The target was a VRR-NUC domain-containing protein.

Target sequence: MRESNIEDYLHTRARALGGDYRRVAWIGRKHASDDLILLPGRHLLVECKKPGKKATAGQAREHERLRAAGFEVHVVATTAEIDAILPLN

Starting nanobody, numbered sequentially along its chain: EVQLQASGGGLVQPGGSLRLSCAASGIISSAYPMSWYRQAPGKQREVVATIFSDGSTDYQDSVEGRFTISRDMAKNTVYLQMNSLKPEDTAVYFCNAISDSPGGGEYWGQGTQVTVSS

Modelled complex:
């Protein structure tokens, strides 16, 4: 299973819930999460990984900075992990 | 409207096998991820297996190696081959499809009961 499969599932799930998504590029920042998920009342930065892979040390440090700034940040690698952060209909 | 109909459940002894089918009507295509979920009494629904548009799959750890999800594109049908069944596999099984097409969304079938009892 590829990272793109997990990312596509994330995006499709967000849209199925009536939300949306953006692929984001962070000017002047390395390791920032590439997916912004937009739900009513909830905005998530999500890092998609292949199954069995984890955030790199650089990504983990950036995730900590983003959480300290008030963002909801998640790392997902499976459909079950996506279901845990996005509710089922 | 897209409708999904799950079938193939039943009563089976531990170690047995069942094959579930999920027939779709409407505009379900290989572009949609399709999943099997299950819900045991007193538990939340949980994803069991997913098949993606490129044919790759994702399985819950507890079923990997025992269950196989597959798709017949010509028939708009997704299957779950369940082997080496255990009592803990007892649940109502649901198929699911999600779509980001305009007017799309999340679609659930009616469930089919699988009971594994000695």
């Amino acid at each position: 299973m590829r990272e793109s499969n997990i990312e596509d599932y994330l995006h499709t799930r967000a849209r199925a819930l009536g939300g949306d998504y953006r692929r984001v590029a962070w000017i002047g920042r390395k390791h920032a999460s590439d997916d912004l998920i937009l739900l009513p009342g909830r905005h998530l930065l999500v890092e998609c990984k292949k199954p069995g892979k984890k955030a790199t040390a650089g990504q983990a440090r950036e995730h900590e900075r983003l959480r300290a700034a008030g963002f909801e940040v998640h790392v997902v690698a499976t459909t079950a992990e996506i279901d845990a952060i996005l509710p089922l209909n | 409207e897209v409708q999904l109909q799950a079938s193939g459940g039943g009563l089976v002894q531990p170690g047995g096998s069942l094959r579930l089918s999920c027939a779709a009507s409407g505009i379900i295509s290989s572009a949609y991820p399709m999943s099997w979920y299950r819900q045991a009494p007193g538990k939340q629904r949980e994803v069991v297996a997913t098949i993606f548009s490129d044919g790759s799959t994702d399985y819950q750890d507890s079923v990997e190696g025992r269950f196989t999800i597959s798709r017949d594109m010509a028939k708009n049908t997704v299957y779950l081959q369940m082997n080496s069944l255990k009592p803990e596999d007892t649940a109502v099984y649901f198929c699911n499809a999600i779509s980001d097409s305009p007017g799309g969304g999340e679609y659930w079938g009616q469930g089919t009961q699988v009971t594994v009892s000695s």

All structures and outcomes here were computed, and none was tested in the laboratory.

## Mutant 1: D54T and D58V

Two CDR2 mutations, D54T and D58V, together gave a much poorer predicted binder than the starting design. The binder's D54 had hydrogen-bonded to N5 on a target helix, while D58 had rested against target M1 and T78 and hydrogen-bonded to T79, including its backbone. Threonine is a shorter, uncharged substitute, and valine has no side-chain hydrogen bonds to offer. The mutant could not be placed reliably on the target, and either change may have been responsible.

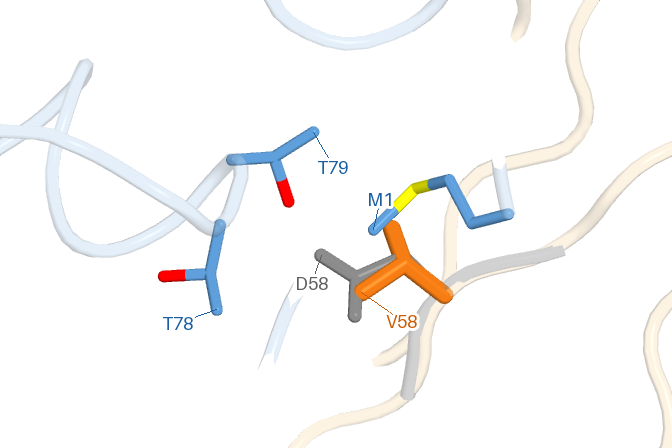
D58V is overlaid on the earlier design's pose near target M1, T78 and T79, with the old side chain gray, the new one orange and target residues blue. Only one of the repeated predictions is pictured each time, with dashes for its possible hydrogen bonds; the discussion ignores those that don't recur across predictions.

## Mutant 2: S35P

S35P, in CDR1, scored far above the starting design and became the current lead. Serine had only grazed target Y9, whereas proline packed against T12 on the same helix. The binder also shifted: its P33 reached target D8, its T50 met Y9, and its D58 settled against T79. Framework Y37 gave up hydrogen bonds to target Y9, R13 and D83. Proline's compact, nonpolar ring may have seated the binder more snugly along the helix, outweighing those lost bonds.

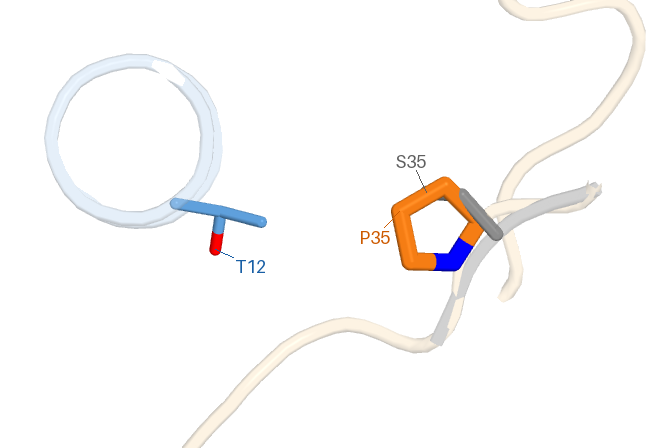
S35P is shown beside target T12, with the old binder overlaid on the new pose.

## Mutant 3: F52M

The CDR2 mutation F52M brought a large predicted loss against the current lead. Phenylalanine had packed on target M1, N5 and Y9, and methionine touched the same three residues, so no missing partner explained the result. A flat, rigid aromatic ring may have filled this site better than a flexible chain of similar greasiness.

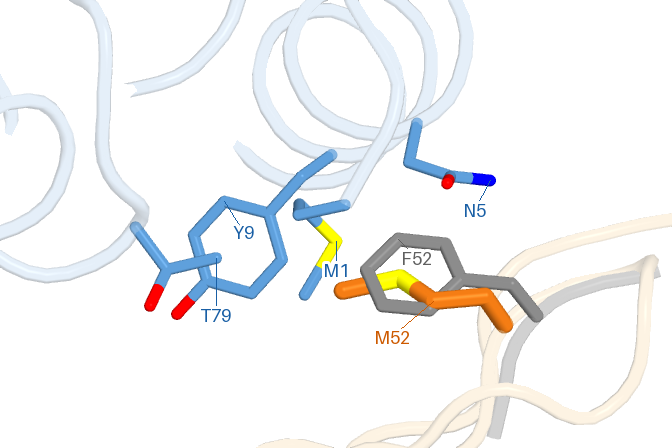
F52M is shown among target M1, N5, Y9 and T79.

## Mutant 4: P35Q and T50M

With P35Q in CDR1 and T50M in CDR2, the design fell far below the current lead. The binder's P35 had lain against target T12 and its T50 against Y9. Both replacements were longer and more flexible, and no dependable pose emerged. Crowding against the helix was a plausible cause, although the effects of the two mutations could not be separated.

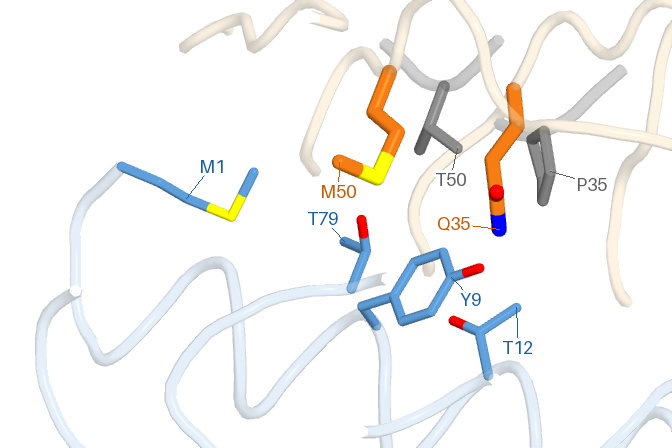
P35Q and T50M are shown with target M1, Y9, T12 and T79.

## Mutant 5: I98L and D100I

The CDR3 pair I98L and D100I produced a better predicted binder, which took over as the current lead and retained S35P. The binder's I98 had packed on target T12, and its D100 had just brushed R15. Neither new residue kept a steady contact with the target, so the contacts did not account for the gain. The loop's own conformation or the removal of a charge may have mattered, but neither mutation could be credited alone.

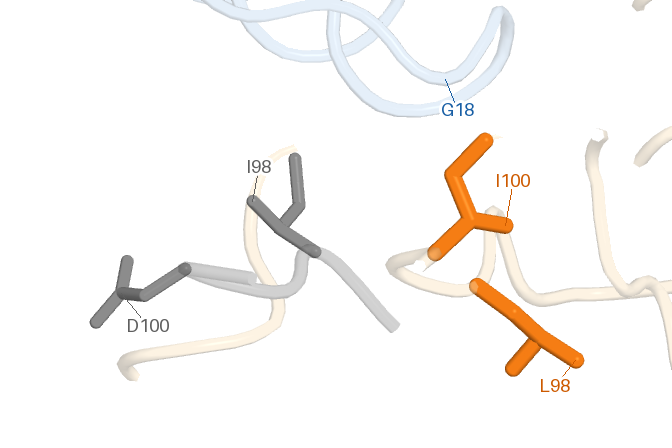
I98L and D100I are shown near target G18, with the old binder overlaid on the new pose.

## Mutant 6: P33I

P33I, in CDR1, scored about level with the current lead and was not kept. Proline had packed on target D8, and isoleucine reached both D8 and Y9. The pose shifted, restoring the hydrogen bonds from binder Y37 to target Y9, R13 and D83. In exchange, binder P35 left T12, and T50 and F52 lost their packing on Y9. The two arrangements appeared to be a roughly even trade.

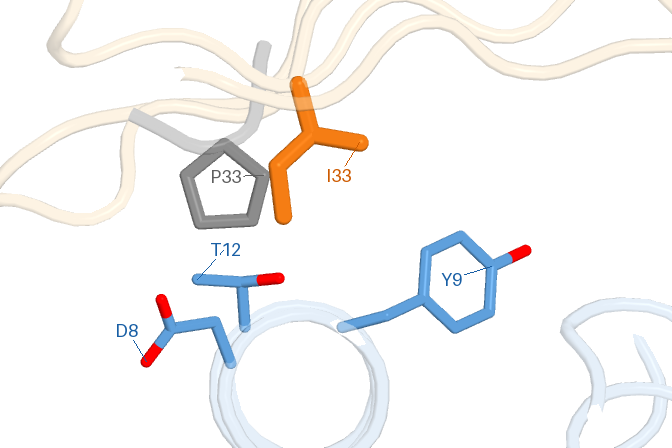
P33I is shown with target D8, Y9 and T12.

## Mutant 7: P33I and I100S

Pairing P33I with I100S in CDR3 left predicted binding essentially unchanged, and the current lead stayed in place. I33 again packed on target D8 and Y9, and the shifted pose recovered the three Y37 hydrogen bonds at the expense of the P35 and T50 contacts. S100 skimmed target T12, where isoleucine had had no steady partner. Since P33I alone had fared similarly, a hydrophobic side chain at binder position 100 seemed dispensable, at least in this pose.

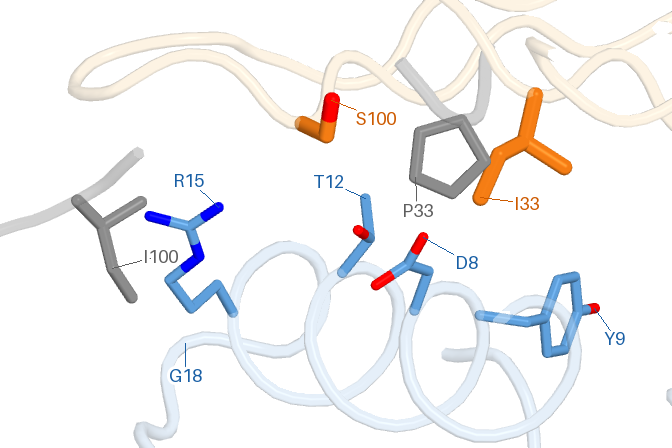
P33I and I100S are shown with target D8, Y9, T12, R15 and G18.

## Mutant 8: D54G and I100N

A large predicted loss followed D54G in CDR2 combined with I100N in CDR3. Glycine, having no side chain, lost the hydrogen bond from binder D54 to target N5. N100 gained a backbone hydrogen bond with target R15, where I100 had made no lasting contact. Because position 100 had already accepted serine, the missing N5 bond was the likelier cause, though D54G was not tested alone.

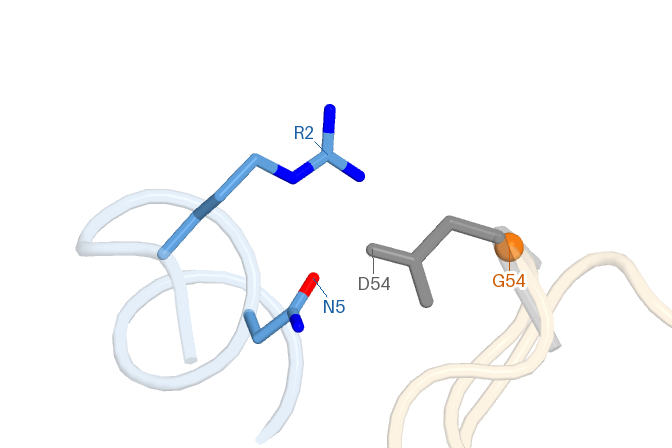
D54G is shown near target R2 and N5.

## Mutant 9: P33D and D54L

The mutant carrying P33D in CDR1 and D54L in CDR2 was a far poorer predicted binder than the current lead. It had no trustworthy pose, so only the old contacts offered clues. P33D put a negative charge where proline had touched the target's acidic D8, and D54L removed the carboxylate that had bonded to target N5. Either charge repulsion or the lost polar partner could have done the damage.

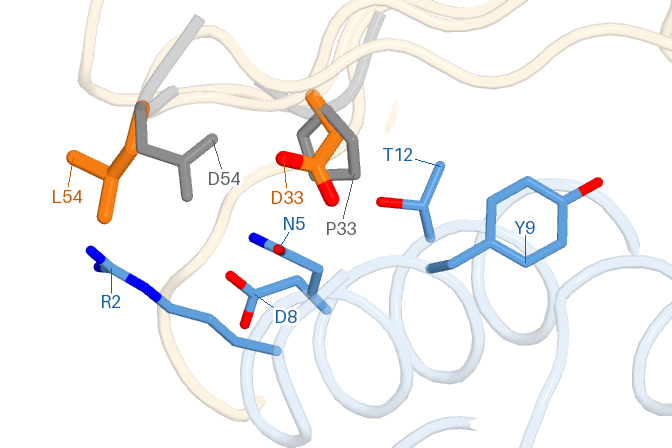
P33D and D54L are overlaid on the earlier design's pose near target R2, N5, D8, Y9 and T12.

## Mutant 10: P33I and F52I

P33I together with F52I scored below the current lead. Binder residue 33 moved from target D8 to Y9, while I52 kept M1 and N5 but lacked phenylalanine's contact with Y9. As in the other P33I mutants, the pose shifted, Y37 regained its hydrogen bonds and P35 left T12. P33I alone had been neutral, which pointed to F52I: a smaller, branched side chain apparently could not stand in fully for the ring.

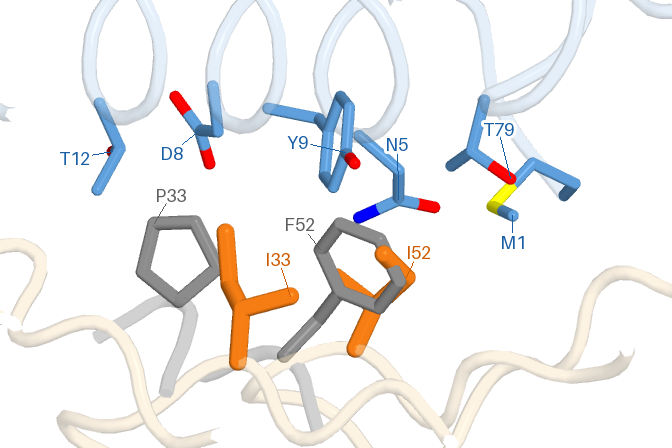
P33I and F52I are shown with target M1, N5, D8, Y9, T12 and T79.

## Mutant 11: P33L and F52S

Combining P33L with F52S gave a much poorer predicted binder. The binder's P33 had touched target D8, and its F52 had spanned M1, N5 and Y9, but the mutant's placement was too uncertain to assign new contacts. Serine removed most of the nonpolar surface at position 52, which may have been enough by itself. The contribution of leucine remained unknown.

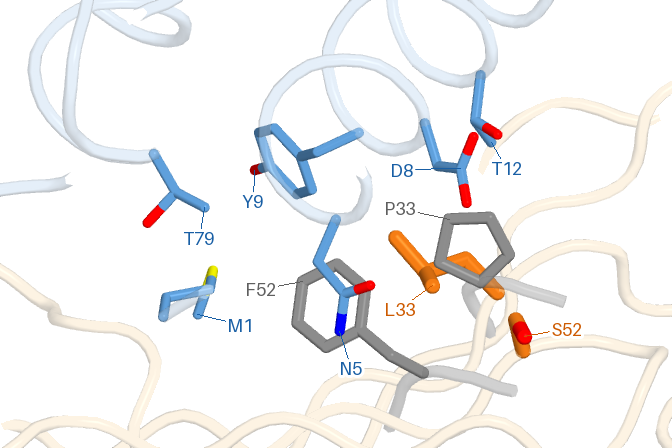
P33L and F52S are shown with target M1, N5, D8, Y9, T12 and T79.

## Mutant 12: P33E

On its own, P33E scored far below the current lead. Proline's uncharged ring had sat against target D8, and with glutamate there the binder found no convincing pose. Repulsion between two carboxylates was a reasonable inference. It also fitted the loss seen with P33D and D54L, and the tolerance of uncharged isoleucine at position 33.

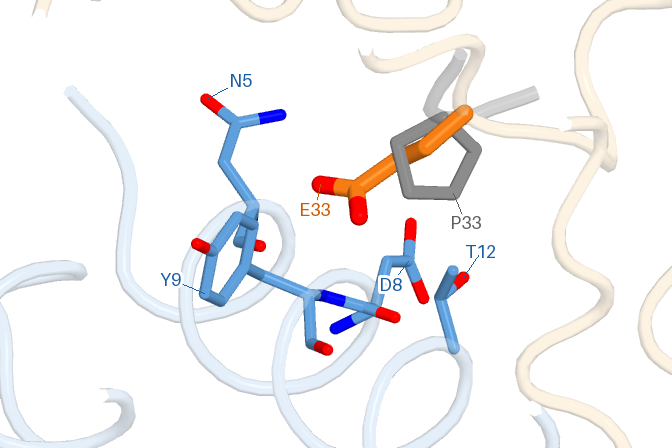
P33E is overlaid on the earlier design's pose near target N5, D8, Y9 and T12.

## Mutant 13: P33M

P33M resulted in a predicted loss. Methionine extended proline's contact with target D8 to include Y9 and T12. The binder shifted as it had with P33I, regaining the Y37 hydrogen bonds while P35 lost target T12 and both T50 and F52 lost Y9. These contacts did not show why methionine fared worse than isoleucine, though a long, flexible chain may have been more costly to hold in place.

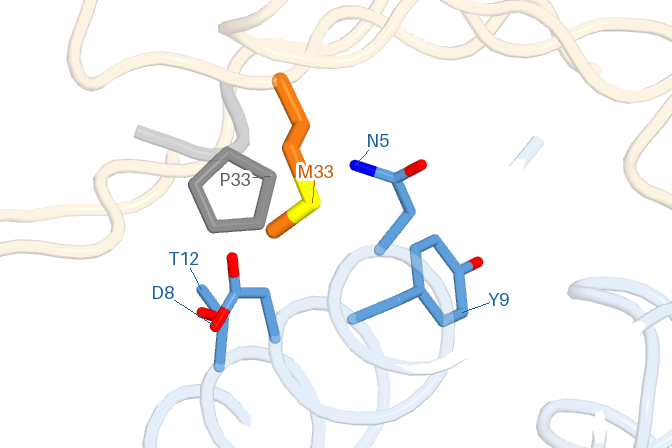
P33M is shown with target N5, D8, Y9 and T12.

## Mutant 14: L98D

L98D, in CDR3, made a poorer predicted binder than the current lead. Leucine had had no steady target contact, whereas aspartate formed a salt bridge with target R15. Elsewhere, binder D58 lost its packing on target T79. A charged group must shed water to form a salt bridge, and this one may not have repaid that cost or the loosening at CDR2.

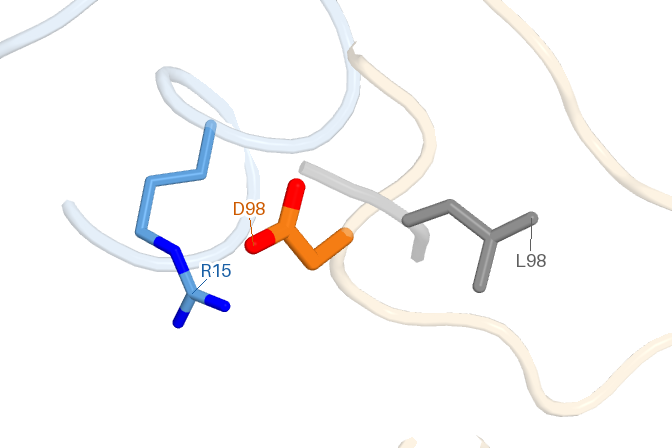
L98D is shown beside target R15.

## Mutant 15: F52R

Predicted binding dropped sharply with F52R. Phenylalanine had fitted against target M1, N5 and Y9, and the arginine mutant could not be positioned with any certainty. Arginine is large, but it is also flexible and charged. As with methionine, size alone seemed insufficient to replace the aromatic ring.

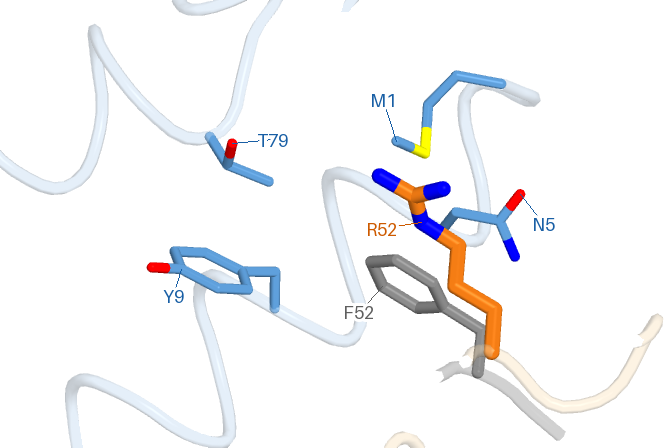
F52R is overlaid on the earlier design's pose among target M1, N5, Y9 and T79.

## Mutant 16: D58E and S99E

D58E in CDR2 with S99E in CDR3 scored far below the current lead. E58 preserved aspartate's packing on target M1 and T79 and its hydrogen bond to T79, and added a bond to the T79 backbone. S99 had lightly touched target R15, while E99 held no steady contact. These modest differences did not explain so large a loss. The extra length at position 58 and the new charge at 99 were both possible causes.

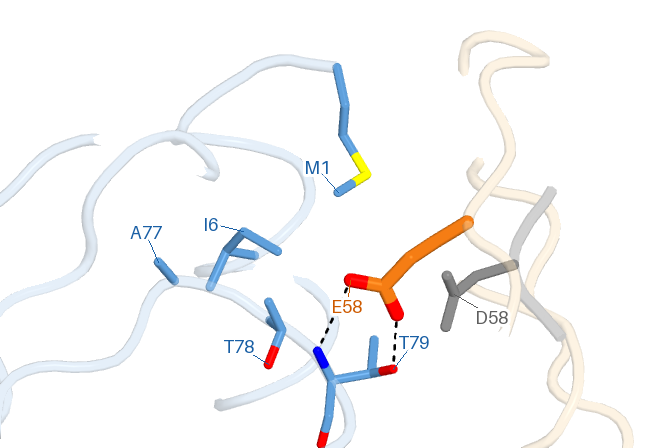
D58E is shown with target M1, I6, A77, T78 and T79.

## Mutant 17: F52S

F52S alone caused a large predicted loss. A small hydroxyl side chain replaced the ring that had covered target M1, N5 and Y9, and no credible pose remained. This mutation was therefore sufficient for a loss like the one seen when it accompanied P33L, probably because it left that patch unfilled.

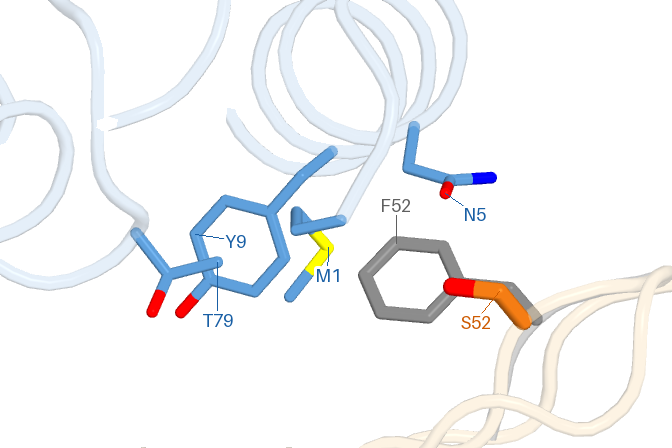
F52S is overlaid on the earlier design's pose among target M1, N5, Y9 and T79.

## The final design and what the target favored

The best design overall was mutant 5, carrying S35P, I98L and D100I. It was a far better predicted binder than the starting nanobody, although its interface was modelled with only moderate confidence.

Final sequence: EVQLQASGGGLVQPGGSLRLSCAASGIISSAYPMPWYRQAPGKQREVVATIFSDGSTDYQDSVEGRFTISRDMAKNTVYLQMNSLKPEDTAVYFCNALSISPGGGEYWGQGTQVTVSS

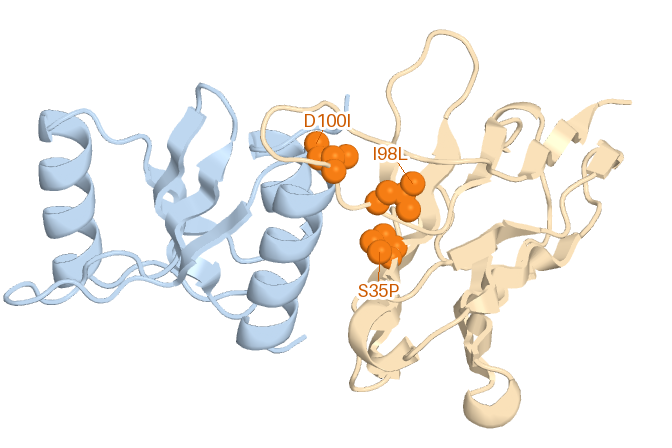
The whole final complex is shown with the target pale blue, the binder pale orange and the side chains that differ from the start as orange spheres.

The predictions favored close packing along the target helix bearing N5, D8, Y9 and T12. On the binder, that meant proline at 35 against T12 and the aromatic F52 against M1, N5 and Y9, with T50 alongside. Position 33 did best with a compact, uncharged residue, either proline or isoleucine.

Binder D54 and D58 supplied hydrogen bonds to target N5 and T79. The predictions favored keeping both aspartates, with the caveat that each was changed only alongside another mutation. Binder Y37, R45 and W108 packed on target L88, and A97 and W108 on target A16, but these positions were never varied. In CDR3, L98 and I100 were favored as a pair despite making no steady contact.

The predictions argued against replacing the ring at binder position 52, placing an acid at 33 opposite target D8, or lengthening 35 and 50 together. Extra contacts were no guarantee of improvement: neither the salt bridge to target R15 nor the restored hydrogen bonds from binder Y37 came with a predicted gain.